A binder for this site on the Hpt domain-containing protein from Dyella sp. faces a mixed surface. Leucines and a tryptophan lie among acidic and basic side chains on neighbouring helices, so covering the nonpolar groups also means accommodating the charges beside them.

The target sequence is: MSPTNVNPASFARSAEVRKIFIRSCEADLRAILHAWEQQDKDDLLKRLHALKGALIVFRAGDAAALCEQFEEDLRKHSLPACEGALLQLDRALRDLIDSYQ

The starting binder is a 125-residue nanobody: DVQLVESGGGLVQPGGSLRLSCAASGRSISLYNMGWFRQAPGKAREFVVAIDRSGKTYDAVSLEGRFTISRDNAKNTVYLQINSLRPEDTAVYYCASRSLSSDGSLDDPENYAYWGQGTLVTVSS

Predicted starting complex, target first:
Amino acid sequence: MSPTNVNPASFARSAEVRKIFIRSCEADLRAILHAWEQQDKDDLLKRLHALKGALIVFRAGDAAALCEQFEEDLRKHSLPACEGALLQLDRALRDLIDSYQ
Amino acid sequence: DVQLVESGGGLVQPGGSLRLSCAASGRSISLYNMGWFRQAPGKAREFVVAIDRSGKTYDAVSLEGRFTISRDNAKNTVYLQINSLRPEDTAVYYCASRSLSSDGSLDDPENYAYWGQGTLVTVSS
């Protein structure tokens, strides 16, 4: 793709959308970690559901699958038993955030 | 909440080495960013090293790599290895942890929520 084929307004909008997505992922991760620390399973499930939706739209399927796995674990097990799932999601989201910078 | 207890301080000779331990209880520290700070008599508390939950470490530039942090999540413990000890390393050493939702620099003590009571390291000259 040559630079002359790229609409400057469309390119700028793509970069803006990517920035918004990354900031949203950072905020969601902080909120999930906060909810975990507060032992608020209901808030965790709500935030994971919303994050999964955004990850699917932005084609981050590996991270979306980890959200789904964590949700399933939370429905079946106590919070302490779900720590491994959170660690995996945390790692994947940080890697995703870093890959866009 | 996270309770932190430091141990391993004592009297050491210049050039020696010392390993401090920080035993955590109350919660697993696996998700926590952890740090070591020190405070010499009459001085402000100073950042030494930190380790984030991914295992990446952050060192105070002025300490030139003589201080190494490590974590053993299975033992719920953080360690500080101090090498090539000098008299100016004499201080109370504090283990600290951030809350999970905290952001900001790992070298700023105001960003840490949980603190141990400290362990004294004395380097005789």

None of these binders has been made or assayed, and all structures and binding effects are predictions. Residues are numbered sequentially along each chain, not by an antibody scheme.

At the start, the binder's CDR1 loop lays Leu31 against target Trp36, Leu86 and Leu87, while its Ser28 and Ser30 hydrogen-bond to target Glu83. In CDR2, Arg53 forms a salt bridge with target Asp90. In CDR3, Leu100 rests on target Leu33, and Asp103 pairs with target Arg30. Binder Arg27, Tyr32, Leu100 and Tyr114 converge on target Glu37. Each mutant is built from, and compared with, the best design so far, called the working design.

Carrying Leu31→Pro and Ser99→Ile, the nanobody is probably a weaker binder than the starting design. Binder Leu31 covers the target's nonpolar patch, and Ser99 only grazes target Glu37. The mutant has no reliable pose, so its contacts cannot be read. Proline shortens the side chain and constrains the loop, while isoleucine puts a branched hydrocarbon near a carboxylate. Either could be costly, and neither is kept.

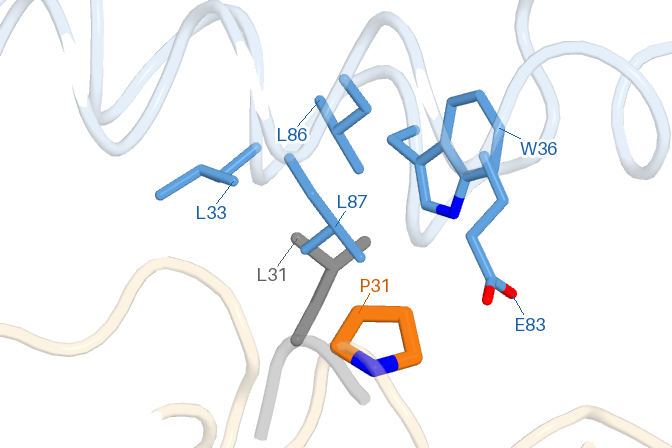
Leu31→Pro near target Leu33, Trp36, Leu86 and Leu87, with the old side chain in gray, the new one in orange and target residues in blue. Each close-up shows one of several predicted models, with close polar atoms joined by dashes; only those that persist from model to model count as bonds in the text.

For Ser101→Gly, the predicted call is enhanced binding. Serine at this CDR3 position packs on target His34, whereas glycine only brushes target Arg30 and Leu33. No new bond explains the gain. Removing the side chain may let the loop settle more comfortably against the helix. Gly101 enters the working design, in which binder Leu31 now contacts target Leu33, Leu86, Leu87 and Asp90.

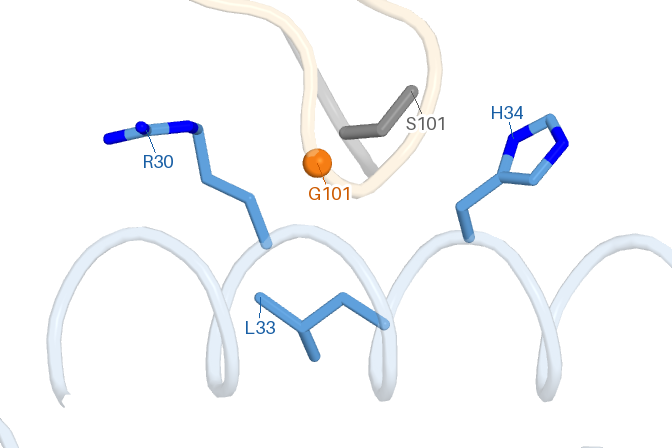
Ser101→Gly beside target Arg30, Leu33 and His34.

With Leu31→Ile in place, the binder is predicted to fall far short of the working design. Isoleucine still meets the target's leucines but loses contact with Asp90. Farther off, binder Tyr32 and Tyr114 lose their hydrogen bonds to target Glu37. Isoleucine branches closer to the backbone than leucine does, and in this setting it may shift the loop enough to disturb its neighbours. Leu31 stays.

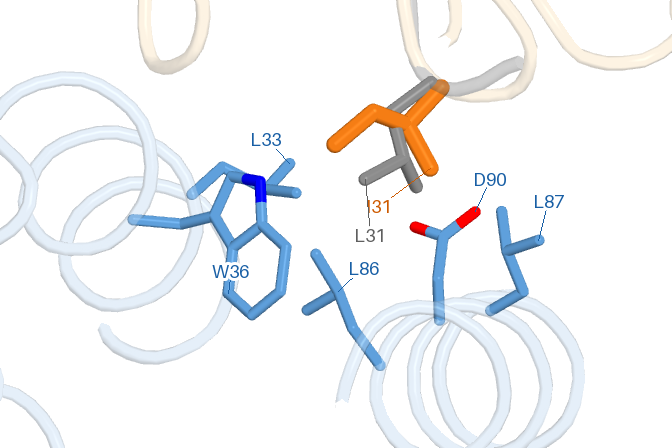
Leu31→Ile among target Leu33, Trp36, Leu86, Leu87 and Asp90.

Carrying Ser54→Glu and Ser99→Arg, the mutant is probably a much weaker binder. The original serines make only glancing contact, Ser54 in CDR2 with target Arg94 and Ser99 in CDR3 with target Glu37. On paper each replacement offers an opposite charge, yet no dependable pose emerges. Long charged side chains need room and suitable geometry to repay the loss of their water, and either may lack that here. Both serines remain.

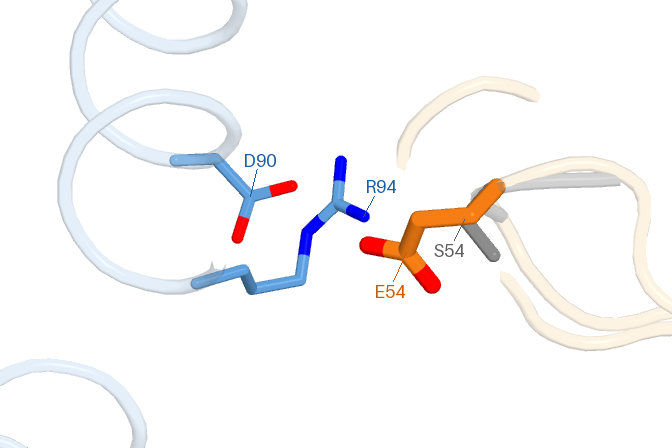
Ser54→Glu near target Asp90 and Arg94, with the mutant laid onto the earlier design's pose.

For Ser30→Leu with Leu31→Lys, the prediction is sharply reduced binding. Binder Ser30 rests on target Leu87, and Leu31 sits against the leucine patch beside it. The mutant cannot be placed with confidence. Lysine would bring a charge onto that greasy surface, and leucine may be too bulky at position 30, but the pair does not separate these explanations. It is set aside.

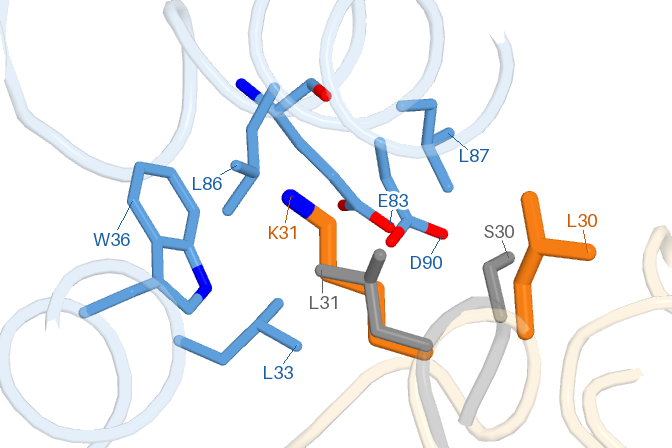
Ser30→Leu and Leu31→Lys near target Leu33, Glu83, Leu86 and Leu87, with the mutant laid onto the earlier design's pose.

With Arg27→Ser and Tyr32→Ser in place, the modelled binder underperforms the working design. Both original CDR1 residues pack on target Glu37, with Arg27 hydrogen-bonding to its backbone and Tyr32 also forming a hydrogen bond to it. Neither serine holds a steady contact with the target. Serine can donate a hydrogen bond, but it apparently lacks the reach needed here, and the longer residues stay.

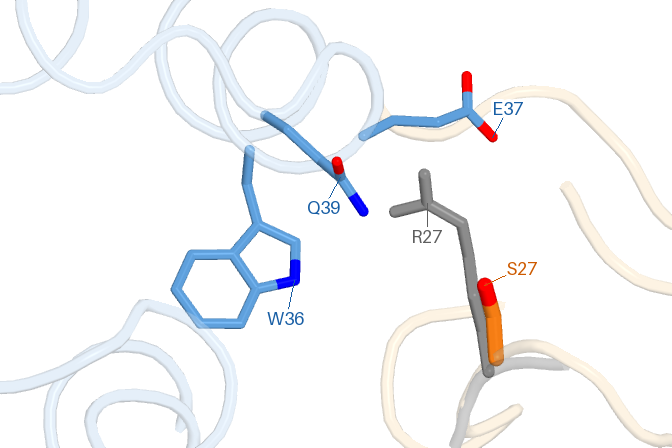
Arg27→Ser near target Trp36, Glu37 and Gln39.

Carrying Arg27→Thr and Ser28→Asn, the nanobody is expected to bind far more weakly. Thr27 gives up arginine's hold on target Glu37 and just skims Glu83. Asn28 packs on target Leu87 in place of serine's hydrogen bond to Glu83. Binder Ser30 also leaves target Leu87, Leu31 leaves target Leu33, and Tyr32 loses its bond to Glu37. Such widespread changes suggest that CDR1 has slipped as a whole. Neither mutation is retained.

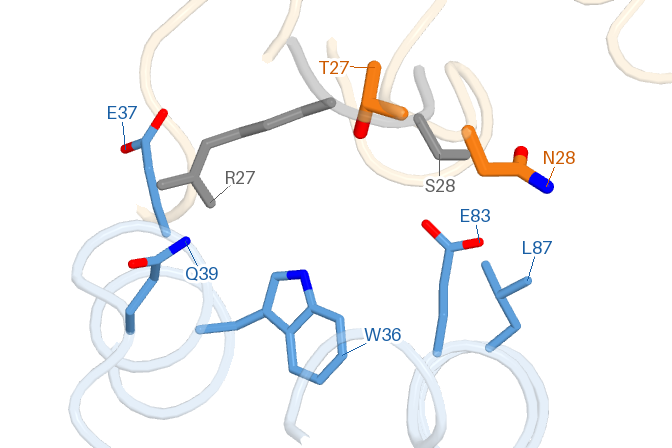
Arg27→Thr and Ser28→Asn near target Trp36, Glu37, Glu83 and Leu87.

For Leu31→Ile with Ser54→Tyr, the predicted call is stronger binding. Where binder Ser54 hardly reaches target Arg94, tyrosine packs on both Arg94 and Asp90 and hydrogen-bonds to Asp90. Ile31 this time keeps all of leucine's contacts. Binder Arg53 moves off the like-charged target Arg94, which may relieve repulsion, although Tyr32 stops packing on target Glu37.

Because Leu31→Ile alone fares so poorly on the same background, the improvement points to Tyr54. It does not show that isoleucine is preferable to leucine. Both mutations join the working design.

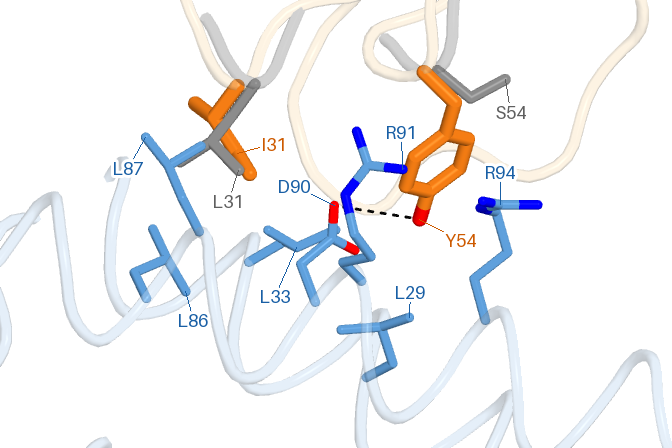
Leu31→Ile and Ser54→Tyr with target Leu33, Leu86, Leu87, Asp90 and Arg94.

With Tyr54→Arg in place, the binder appears in the prediction to trail the new working design by a wide margin. Arginine finds a salt bridge with target Asp95, but it abandons Asp90 and lies against the positive charge of target Arg94. The new ion pair seems poor compensation for that repulsion and the lost hydrogen bond. Tyr54 is kept.

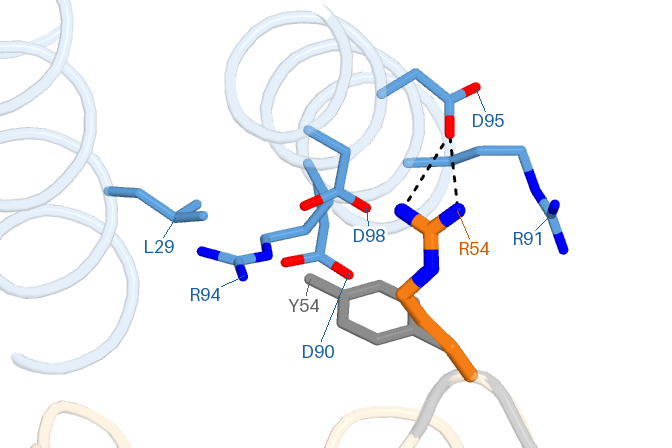
Tyr54→Arg near target Asp90, Arg91, Arg94 and Asp95.

Carrying Tyr54→Phe and Asp103→Ile, the mutant is probably a far weaker binder. Phenylalanine lacks the hydroxyl that binder Tyr54 offers to target Asp90, and isoleucine removes the negative charge that binder Asp103 holds against target Arg30. There is no trustworthy pose to show which loss matters more. The working design is unchanged.

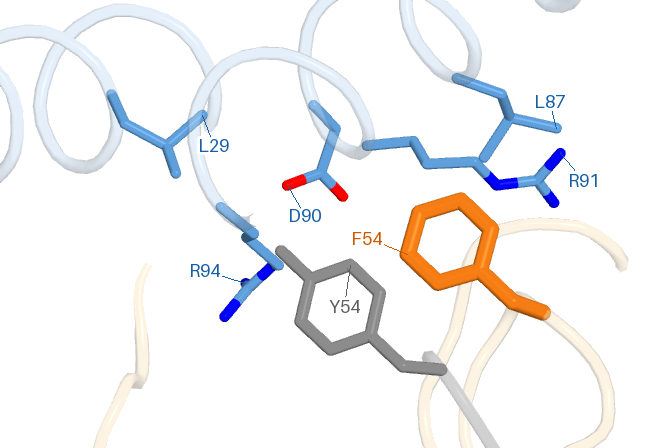
Tyr54→Phe, from the mutant that also carries Asp103→Ile, near target Asp90, Arg91 and Arg94.

For Ser28→Arg with Gly101→His, the computed result is greatly reduced binding. Binder Arg28 turns a hydrogen bond with target Glu83 into a salt bridge. His101 packs on target His34 and hydrogen-bonds to it and to Glu37, while binder Ser30 gains a bond to Glu83. However, Ser30 lifts off target Leu87, and Ile31 loses target Asp90. The larger side chains may win their polar contacts at the expense of the overall fit, so added bonds alone are a poor guide. Both mutations are dropped.

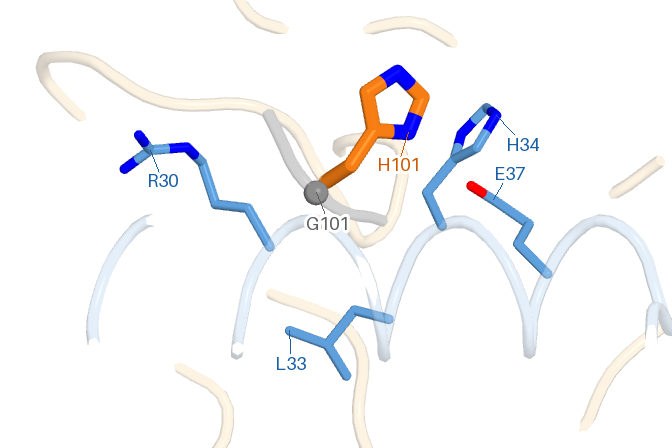
Gly101→His beside target Arg30, Leu33, His34 and Glu37.

With only Tyr54→Phe in place, the binder is predicted to underperform the working design. The ring still packs on target Asp90 and Arg94 and also touches Arg91, but the hydrogen bond to Asp90 is gone. This isolates the hydroxyl as useful, and tyrosine stays. The loss is milder than when Asp103→Ile accompanies it, suggesting that the isoleucine carries its own cost.

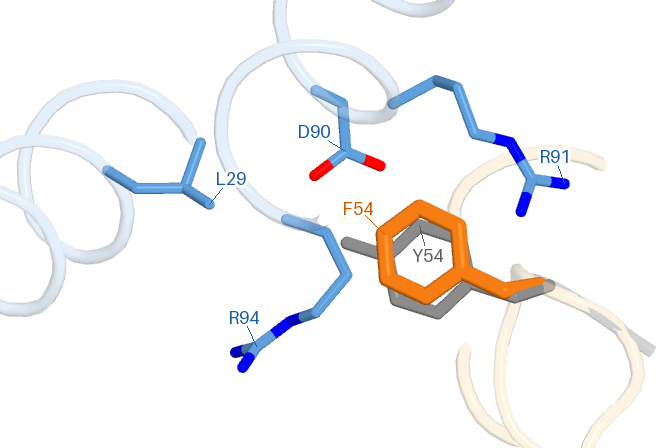
Tyr54→Phe near target Leu29, Asp90, Arg91 and Arg94.

Carrying Ser30→Ala and Asp108→Glu, the nanobody is probably a stronger binder than the working design. Ala30 packs on target Leu87 as serine does, and a methyl group plausibly suits that nonpolar neighbour better. Position 108 in CDR3 makes no lasting target contact with either acid. Elsewhere, binder Tyr114 gains packing on target Glu37. The benefit cannot be assigned to one mutation, and both are carried forward.

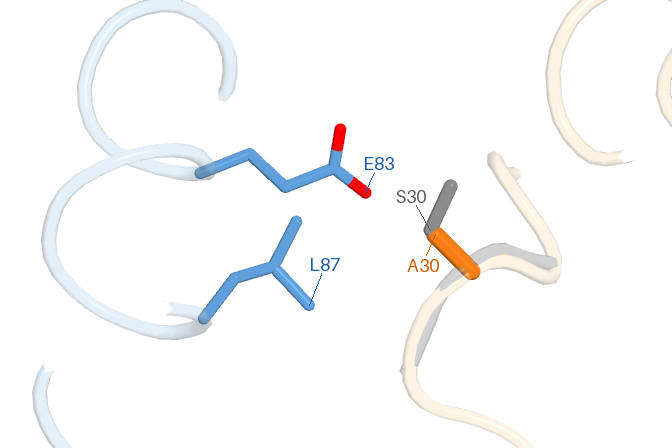
Ser30→Ala beside target Glu83 and Leu87.

For Ser99→Thr with Gly101→Ser, the predicted call is reduced binding. Threonine, like the serine it replaces, only grazes target Glu37. Ser101 restores the original packing on target His34, while binder Tyr114 loses its packing on Glu37. The result agrees with the earlier preference for glycine at 101, though threonine may contribute. Ser99 and Gly101 remain.

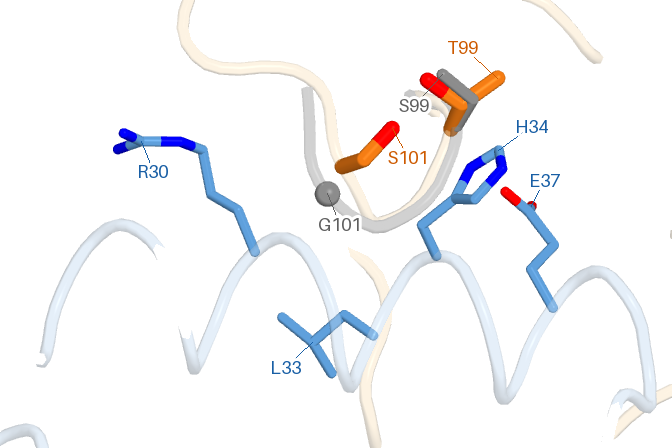
Ser99→Thr and Gly101→Ser near target Arg30, Leu33, His34 and Glu37.

With Ile31→Arg in place, the binder is expected to fall well below the working design. Binder Ile31 lies against target Leu33, Leu86, Leu87 and Asp90, and with arginine the pose becomes uncertain. Despite the nearby aspartate, this spot is mostly hydrocarbon and probably cannot satisfy a charged guanidinium group. That reading also fits the mutant containing lysine here. Isoleucine stays.

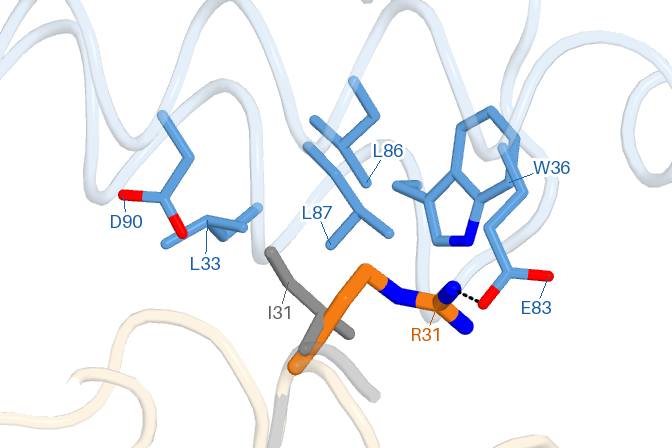
Ile31→Arg among target Leu33, Trp36, Leu86, Leu87 and Asp90.

Carrying Ile31→Phe and Ser99→Lys, the mutant is probably a weaker binder. Phenylalanine keeps the target's leucines covered but contacts Glu83 instead of Asp90, and binder Ala30 comes away from target Leu87. Lys99 merely brushes target Glu37 and forms no salt bridge. The ring may be too large, or the lysine may add an unrewarded charge. Neither is adopted.

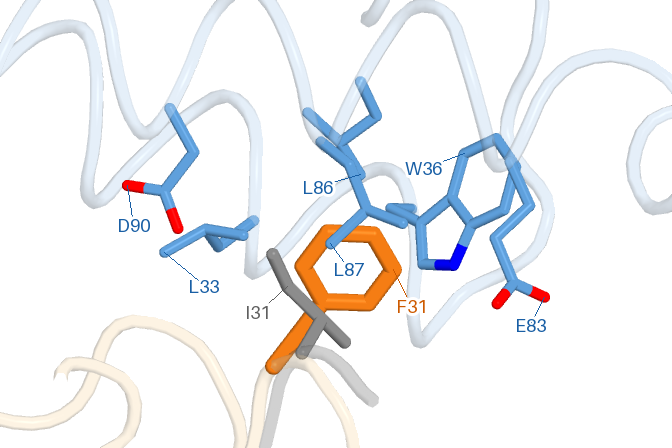
Ile31→Phe among target Leu33, Glu83, Leu86, Leu87 and Asp90.

The best design overall carries Ser30→Ala, Leu31→Ile, Ser54→Tyr, Ser101→Gly and Asp108→Glu. It is predicted to bind far better than the starting nanobody, with a confidently modelled interface.

Its sequence is: DVQLVESGGGLVQPGGSLRLSCAASGRSIAIYNMGWFRQAPGKAREFVVAIDRYGKTYDAVSLEGRFTISRDNAKNTVYLQINSLRPEDTAVYYCASRSLGSDGSLDEPENYAYWGQGTLVTVSS

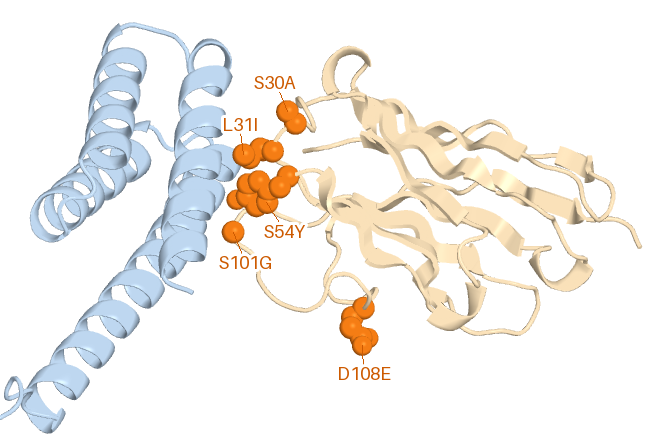
The whole final complex, with the target in pale blue, the binder in pale orange and the side chains that differ from the start as orange spheres.

For this target, the predictions favor a branched aliphatic side chain at binder position 31 over target Leu33, Leu86 and Leu87, with isoleucine succeeding only alongside Tyr54. A small residue at binder position 30 rests on target Leu87, and binder Leu100 also covers Leu33. At binder position 54 they favor tyrosine, whose ring packs on target Asp90 and Arg94 while its hydroxyl bonds to Asp90, next to the salt bridge from binder Arg53. The best models surround target Glu37 with hydrogen bonds from binder Arg27, Tyr32, Tyr114 and the Leu100 backbone, and keep binder Ser28 on target Glu83.

The predictions also favor glycine at binder position 101, and they argue against positive charge at 31 or 54. More tentatively, since these changes come only in pairs, they discourage shortening binder Arg27 and Tyr32, replacing Asp103 with a hydrophobe, or enlarging Ser28 or Ser99. Throughout, a nearby opposite charge counts for less in the models than a side chain that fits and leaves the surrounding contacts intact.